Tuning a nanobody against an Hpt domain

The target is an Hpt domain-containing protein from Enterobacteriaceae, and the sequence used here may be just one domain of it.

Target sequence: GLDEAVAAMALNIAHNDRDALRRAAHKLRGEAVTLGFIRLSEVLQQLESQAVSLNQTGLSVLHGELIEEARRSAQMLRRRAQE

The binder is a 126-residue nanobody, numbered sequentially along its chain rather than by an antibody scheme.

Starting nanobody: EVQLVESGGGLVQPGGSLRLSCAASGRTSSLKSMAWFRQAPGQEREFVAGIRLSFGGTLYADSVRGRFTNSRDNSKNTLYLQMNSLRAEDTAVYYCAAMDNDPLNFFDSPSSYAYWGQGTLVTVSS

Predicted structure:
């Protein structure tokens, strides 16, 4: 789920594996779009499009946004399951 | 076309706390990021903390991480800097800055910021 995907991307960032990061962002973005998580999909689009060109400063900022938007999306999934 | 006004500076003992505010006015809808910089006498202006206004991504200088927290009041276009566990080396004039583009790779660079406040003095001394 979302937690596994975000954890994998965190490892890609830690290992500076920009191609793996790009691929992971692309895959999760497709799922986010399908589920209607617009904000998460936008952060993932930035990560996908800029994975190769970002320095550690920019990557750190976007990684923090990914974590927060994934948290919000997981809360939305939980609310939907209770309906 | 954007004005930034800092407030909240003052004299505080080591270990103390202060909360700085930066009120943005004018054409603020174009702003993409806001940040705090500081400058001690004889030093270059250094990045302290920044926040992206779209998704709230933050960055902190290593020297303040864990002690300072950026936050914003969406309804008032105000950026806050909560400064805890203050040390003598935090003594500086603190500046609020803003930019209307999004050059993530230069998020911590003073040259990226087009708008600056007048500064507010923070003195940490016993």
């Amino acid at each position: 789920g979302l937690d596994e995907a975000v954890a994998a991307m965190a490892l890609n960032i830690a290992h500076n594996d920009r191609d793996a990061l790009r691929r992971a962002a692309h895959k999760l973005r497709g799922e986010a779009v399908t589920l209607g998580f617009i904000r998460l999909s936008e952060v993932l689009q930035q990560l996908e499009s800029q994975a190769v060109s970002l320095n550690q400063t920019g990557l750190s900022v976007l990684h923090g946004e990914l974590i927060e938007e994934a948290r919000r999306s997981a809360q939305m999934l939980r609310r939907r399951a209770q309906e | 076309e954007v004005q930034l006004v800092e407030s909240g500076g003052g004299l505080v003992q080591p270990g103390g706390s202060l909360r700085l505010s930066c009120a943005a006015s004018g054409r603020t809808s174009s702003l993409k990021s806001m940040a705090w910089f500081r400058q001690a006498p004889g030093q270059e202006r250094e990045f302290v903390a920044g926040i992206r206004l779209s998704f709230g991504g933050t960055l902190y200088a290593d020297s303040v991480r864990g002690r300072f927290t950026n936050s914003r009041d969406n309804s008032k276009n105000t950026l806050y800097l909560q400064m805890n566990s203050l040390r003598a080396e935090d003594t500086a004039v603190y500046y609020c800055a803003a930019m209307d583009n999004d050059p993530l790779n230069f998020f911590d660079s003073p040259s990226s910021y087009a708008y600056w406040g007048q500064g507010t003095l923070v003195t940490v001394s016993s």

The site is mostly helical, covering target residues from Arg39 to Ser53 and from Thr57 to Glu69, with Leu54 and Asn55 in the loop between. The nanobody meets it with CDR2 and CDR3. All structures and binding outcomes here are computed, not measured. Each step mutates the current lead, meaning the best design so far, and is compared with it.

Q: What does L104N+D108P do? In CDR3, Leu104 rests against the target's Leu54, Val61 and Leu62, while Asp108 grazes its Thr57.

A: The variant ranks far worse, with no reliable binding position. Asparagine may be too polar for that hydrophobic patch, and proline may constrain the loop, but their effects cannot be separated.

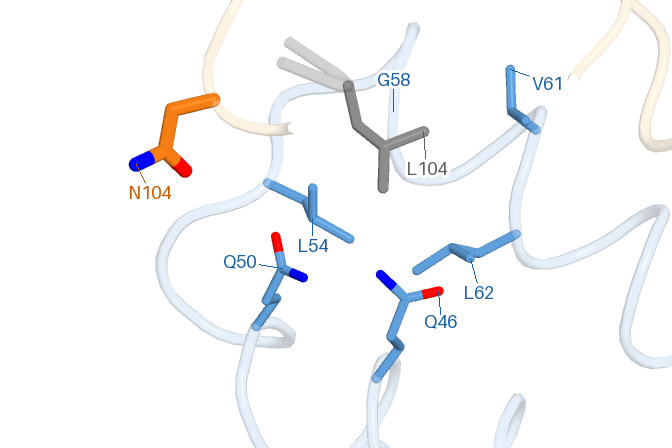
L104N overlaid on the earlier pose, with the old side chain gray, the new one orange and target residues including Leu54, Val61 and Leu62 blue. Only one of the repeated predictions is pictured each time, with dashes for its possible hydrogen bonds; the text goes by what most predictions agree on, which may be fewer bonds.

Q: How does F55Y+N105A fare? CDR2's Phe55 lies against the target's Arg39, Glu42, Val43, Glu65 and Glu69. CDR3's Asn105 nestles against target Leu54 and Asn55, hydrogen-bonding to the backbone of Ser53 and Asn55.

A: It is predicted to bind far worse, and its placement is uncertain. Alanine cannot make side-chain hydrogen bonds, which is a plausible cost, though tyrosine's added hydroxyl could also matter.

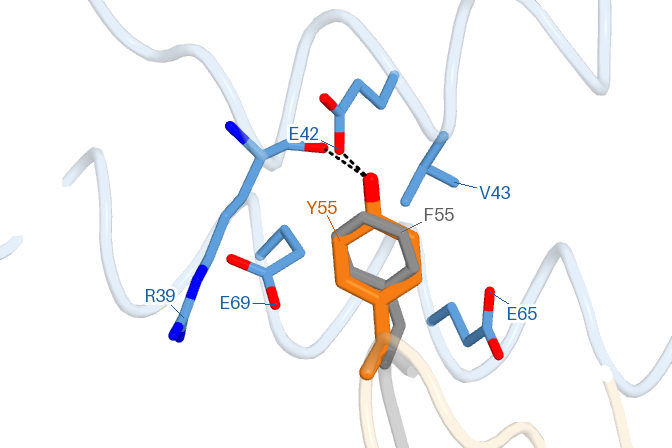
F55Y beside the target's Arg39, Glu42, Val43, Glu65 and Glu69.

Q: What about F55Y+L104A, which changes the ring by the target's Val43 and the leucine on its hydrophobic patch?

A: This pair comes out far behind in the prediction, without a dependable pose. Alanine probably leaves the target's Leu54, Val61 and Leu62 poorly covered, but the tyrosine may share the blame.

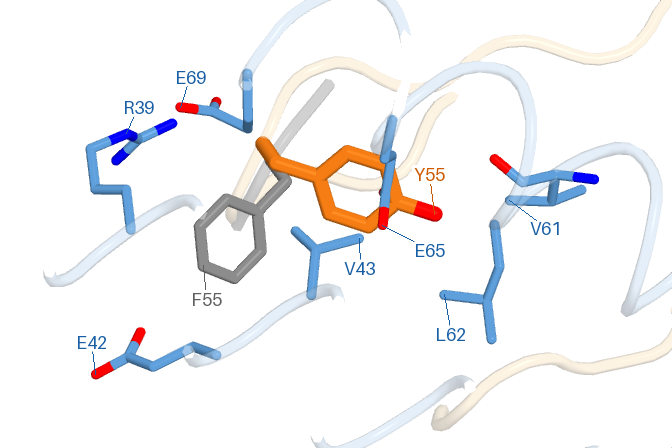
F55Y overlaid on the earlier pose, near target Arg39, Val43, Glu65 and Glu69.

Q: What happens with S54N+L104Y? The binder's Ser54, in CDR2, only brushes target Arg39, and Leu104 covers the hydrophobic patch.

A: The design ranks worse. Its Asn54 makes a backbone hydrogen bond to target Arg39. Tyr104 keeps the leucine's partners, reaches target Gln46 and Gly58, and hydrogen-bonds to Glu65. However, the binder's Arg52 loses its hydrogen bond to Gln46. The larger ring may be intruding on the arginine's partners, a reminder that new contacts need not add up to a better design.

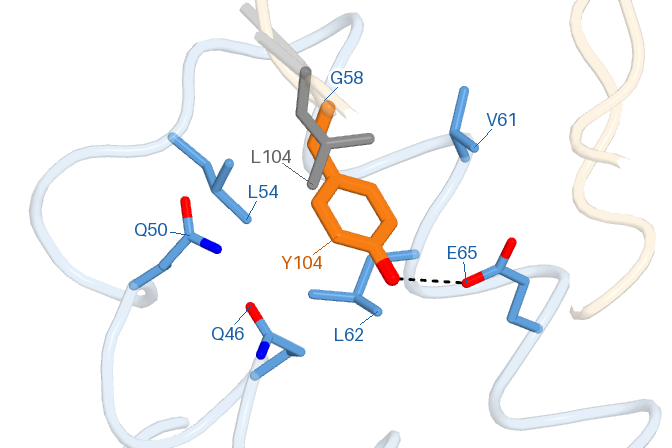
L104Y among the target's Gln46, Leu54, Val61, Leu62 and Glu65.

Q: What does G57L do in CDR2, where Gly57 hydrogen-bonds through its backbone to target Glu65?

A: Predicted binding is about the same, so the starting design remains the current lead. Leu57 lies against target Gly64 and Glu65, without the backbone bond. The binder's Phe55 gains a backbone hydrogen bond to Arg39, Leu59 settles against Ser60, and Asp108 hydrogen-bonds to Thr57, while Arg52 fits less snugly against Glu65. The gains and losses seem to cancel.

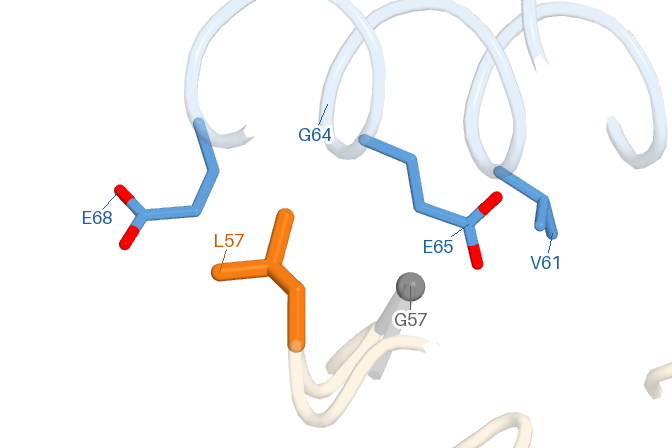
G57L with target Val61, Gly64, Glu65 and Glu68.

Q: How does F55Y+D108G compare? It alters the ring near target Val43 and Glu69, and the aspartate that skims target Thr57.

A: It scores far below the current lead and cannot be placed reliably. Asp108 touches so little that suspicion falls on the tyrosine, yet glycine could also loosen CDR3.

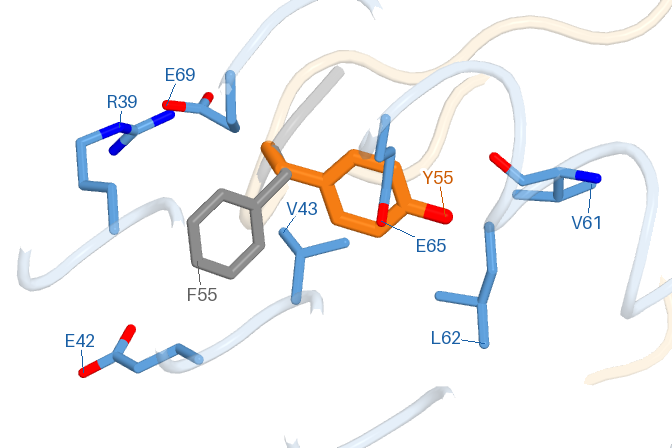
F55Y superimposed on the earlier pose, with target Arg39, Glu42, Val43 and Glu69.

Q: What comes of L104Y+F107Y? Both CDR3 residues touch the target's Val61, and Leu104 also meets its Leu54 and Leu62.

A: The pair is predicted to diminish binding sharply, leaving the pose in doubt. Tyr104 still allowed a credible pose alongside S54N, so the second tyrosine may add trouble, perhaps by crowding Val61 or bringing a hydroxyl to a nonpolar surface.

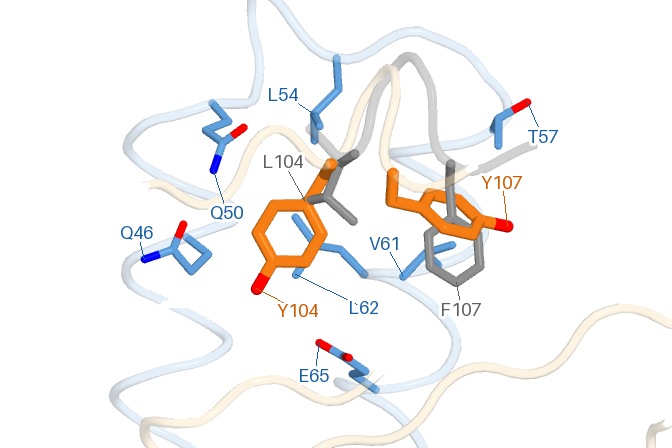
L104Y+F107Y around the target's Leu54, Thr57, Val61 and Leu62.

Q: What is the effect of R52K+N105F? CDR2's Arg52 hydrogen-bonds to target Gln46, leans on Val61 and Glu65, and forms a salt bridge with Glu65. Asn105 holds the backbone around the target's loop.

A: The variant ranks far worse, with no trustworthy pose. Lysine keeps the charge but lacks arginine's broad hydrogen-bonding group, and phenylalanine's ring cannot replace an amide. Either change could be responsible.

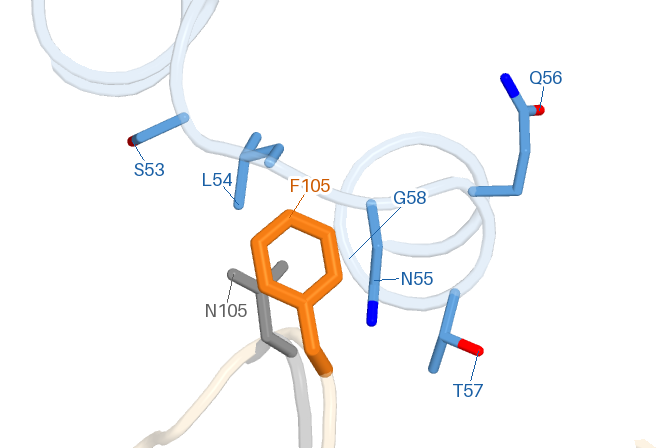
N105F overlaid on the earlier pose, by target Ser53, Leu54 and Asn55.

Q: What about N105H alone, at the residue that bonds to the backbone of target Ser53 and Asn55?

A: It is predicted to bind far worse, and no convincing pose emerges. Here the loss belongs to one position. Histidine can form hydrogen bonds too, so the fit probably depends on the size and geometry of asparagine's amide as well as its polarity.

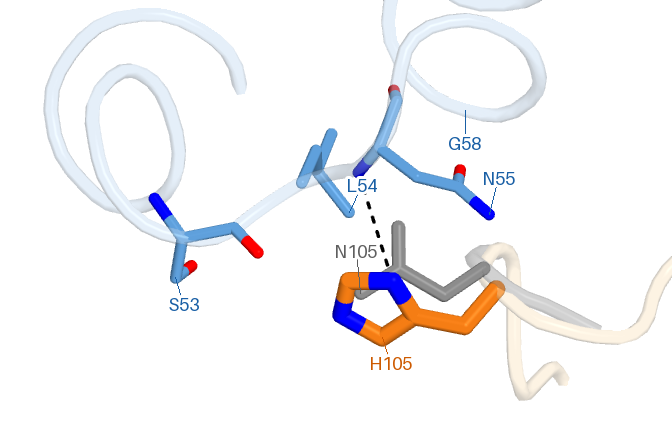
N105H next to the target's Ser53, Leu54, Asn55 and Gly58.

Q: How does R52M+L59F fare in CDR2? Arg52 links target Gln46 and Glu65, while Leu59 lightly touches Thr57, Ser60 and Val61.

A: It comes out far behind in the prediction, with its position unresolved. Methionine is long but cannot form the salt bridge, a likely cost. The bulkier Phe59 may contribute too.

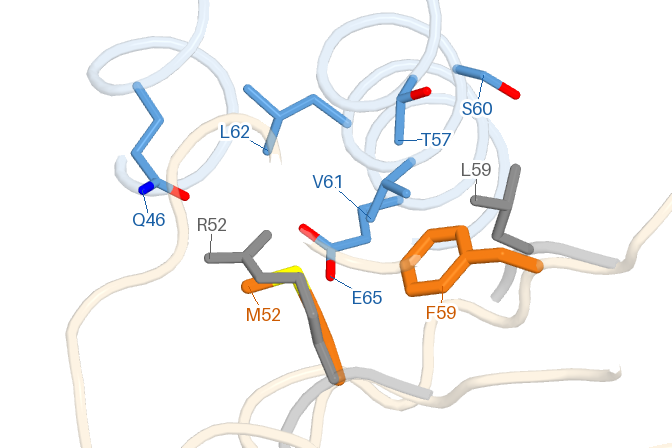
R52M+L59F laid over the earlier pose, with target Gln46, Ser60, Val61 and Glu65.

Q: What does R52P do by itself to the binder's link with target Gln46, Val61 and Glu65?

A: The mutation is predicted to diminish binding greatly, and the pose is unreliable. Proline has neither arginine's reach nor its charge, and may also distort CDR2, so this result does not single out the salt bridge.

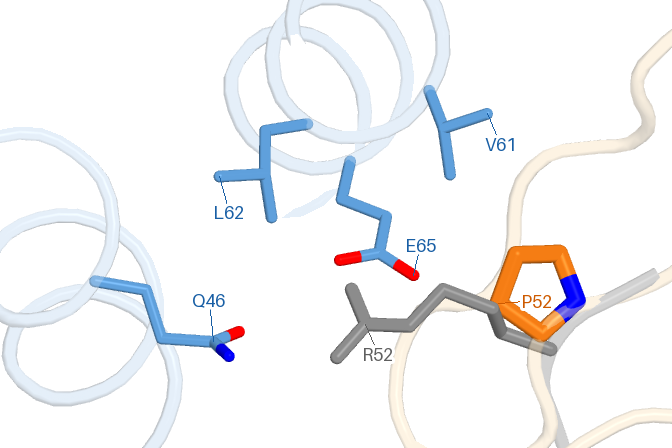
R52P overlaid on the earlier pose, facing target Gln46, Val61, Leu62 and Glu65.

Q: What happens with G57H, at the glycine whose backbone bonds to target Glu65?

A: It ranks better and becomes the current lead. His57 rests on target Gly64 and Glu65, without the backbone bond. The binder's Leu59 meets Ser60 and Asp108 both contacts and hydrogen-bonds to Thr57, while Phe55 eases away from Arg39 and Glu42. Leucine made similar gains without ranking better, so contacts do not fully explain the difference. A polar ring may simply suit the acidic neighbor better.

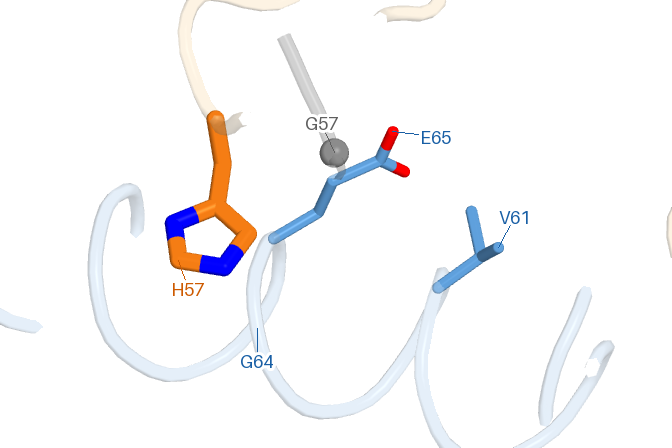
G57H against the target's Val61, Gly64 and Glu65.

Q: What does F55Y+N105Y do to this design? Phe55 now touches target Val43, Glu65 and Glu69, and Asn105 still grips the target's loop.

A: The result scores far below the current lead and lacks a credible pose. As with the other replacements at position 105, losing the compact amide is a likely cause, although F55Y again clouds the attribution.

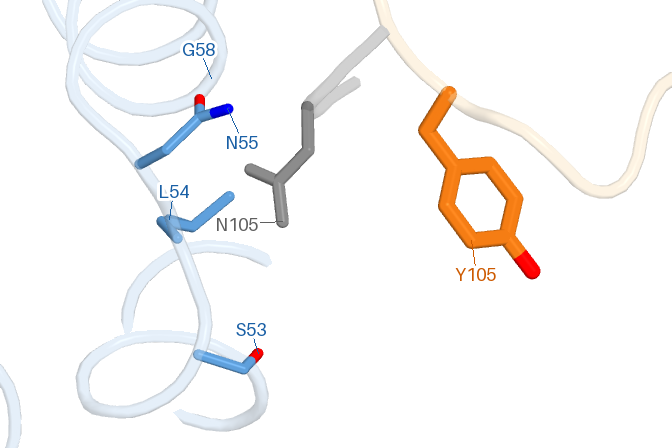
N105Y superimposed on the earlier pose, near target Ser53, Leu54 and Asn55.

Q: And F107I, where the binder's phenylalanine sits against target Val61?

A: It is predicted to bind far worse, with no dependable placement. Isoleucine is also hydrophobic, so shape probably matters. The flat ring may cover Val61, or support CDR3, in a way that a branched side chain cannot.

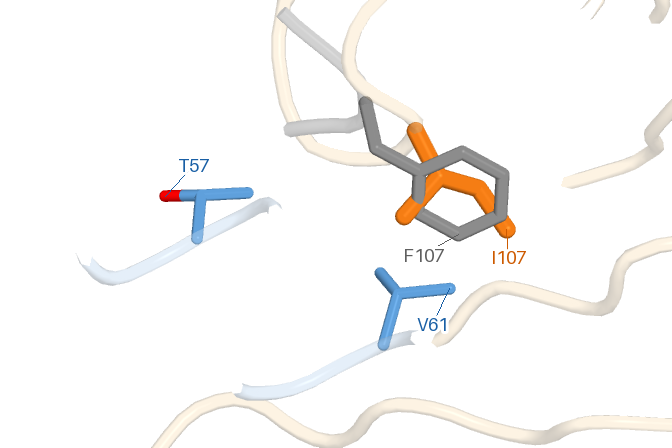
F107I with the target's Thr57 and Val61.

Q: What does P103D do, given that CDR3's Pro103 has no lasting contact with the target?

A: It is predicted to boost binding and joins G57H in the current lead. Asp103 makes no consistent contact either, but the neighboring Asp102 gains a hydrogen bond to target Gln46. Replacing the rigid proline may let the loop adjust to bring that aspartate within reach.

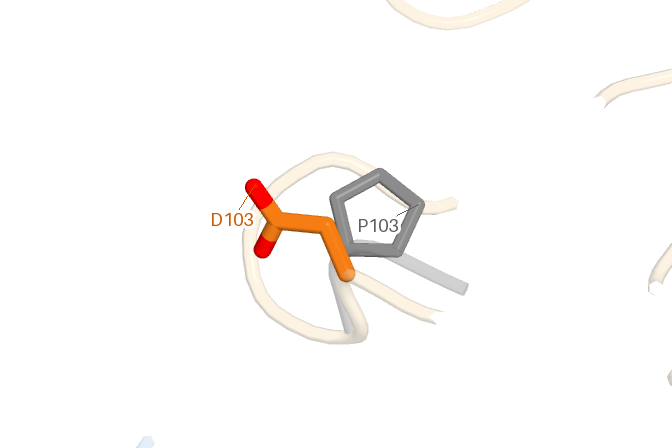
P103D, with no target residue close enough to be drawn.

Q: How does G56A+D100E compare? CDR2's Gly56 grazes target Arg39 and Glu69, and CDR3's Asp100 has no persistent target contact.

A: The pair comes out ahead in the prediction and becomes the current lead. Ala56 additionally brushes target Glu68, while Glu100 still has no regular partner on the target. These contacts explain little. Steadier loops are one possibility, and neither mutation can take the credit alone.

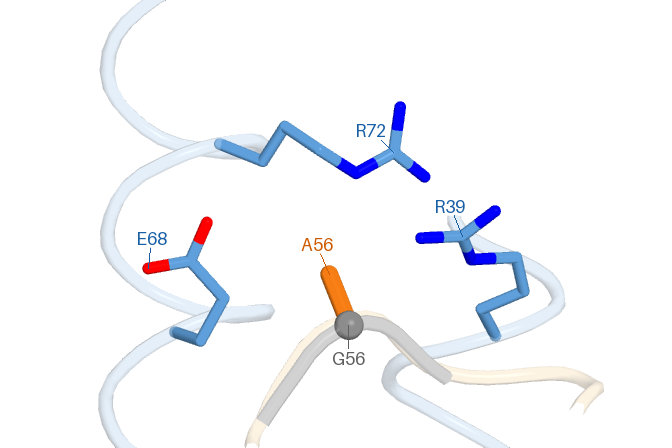
G56A near the target's Arg39, Glu68 and Arg72.

The best design overall carries G56A+G57H+D100E+P103D. It ranks far better than the start, and its interface is predicted with confidence.

Final nanobody: EVQLVESGGGLVQPGGSLRLSCAASGRTSSLKSMAWFRQAPGQEREFVAGIRLSFAHTLYADSVRGRFTNSRDNSKNTLYLQMNSLRAEDTAVYYCAAMENDDLNFFDSPSSYAYWGQGTLVTVSS

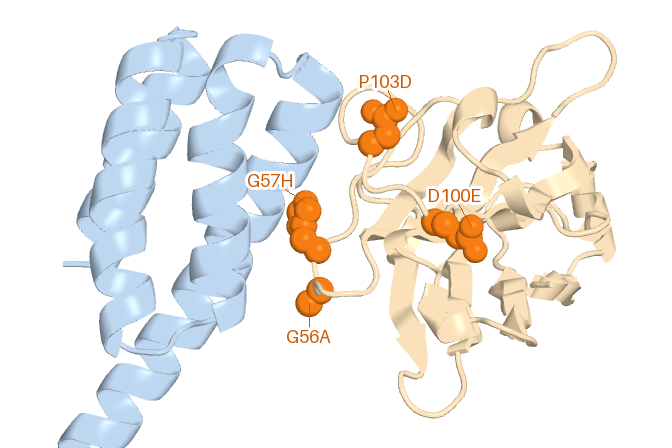
The final complex, with the target pale blue, the binder pale orange and the side chains that differ from the start as orange spheres.

So what does this target want? The predictions favor keeping the binder's central contacts: Arg52 spanning target Gln46 and Glu65, the compact amide of Asn105 on the backbone of target Ser53 and Asn55, and the ring of Phe107 on target Val61. Single substitutions at each rank far worse. They also favor Leu104 on the target's Leu54, Val61 and Leu62, and Phe55 against its Arg39, Val43, Glu65 and Glu69, though those two positions are only ever changed alongside another.

Around that core, the predictions favor histidine at binder position 57, over target Gly64 and Glu65, and Asp103 with its neighbor Asp102 bonded to target Gln46. Ala56 and Glu100 are favored as a pair. The binder's Leu59 on target Ser60 and Val61, and its Asp108 on target Thr57, complete the modelled interface. What to avoid, on this evidence, is replacing the core side chains, even with close chemical relatives, or adding a contact at the expense of Arg52's hydrogen bond to the target.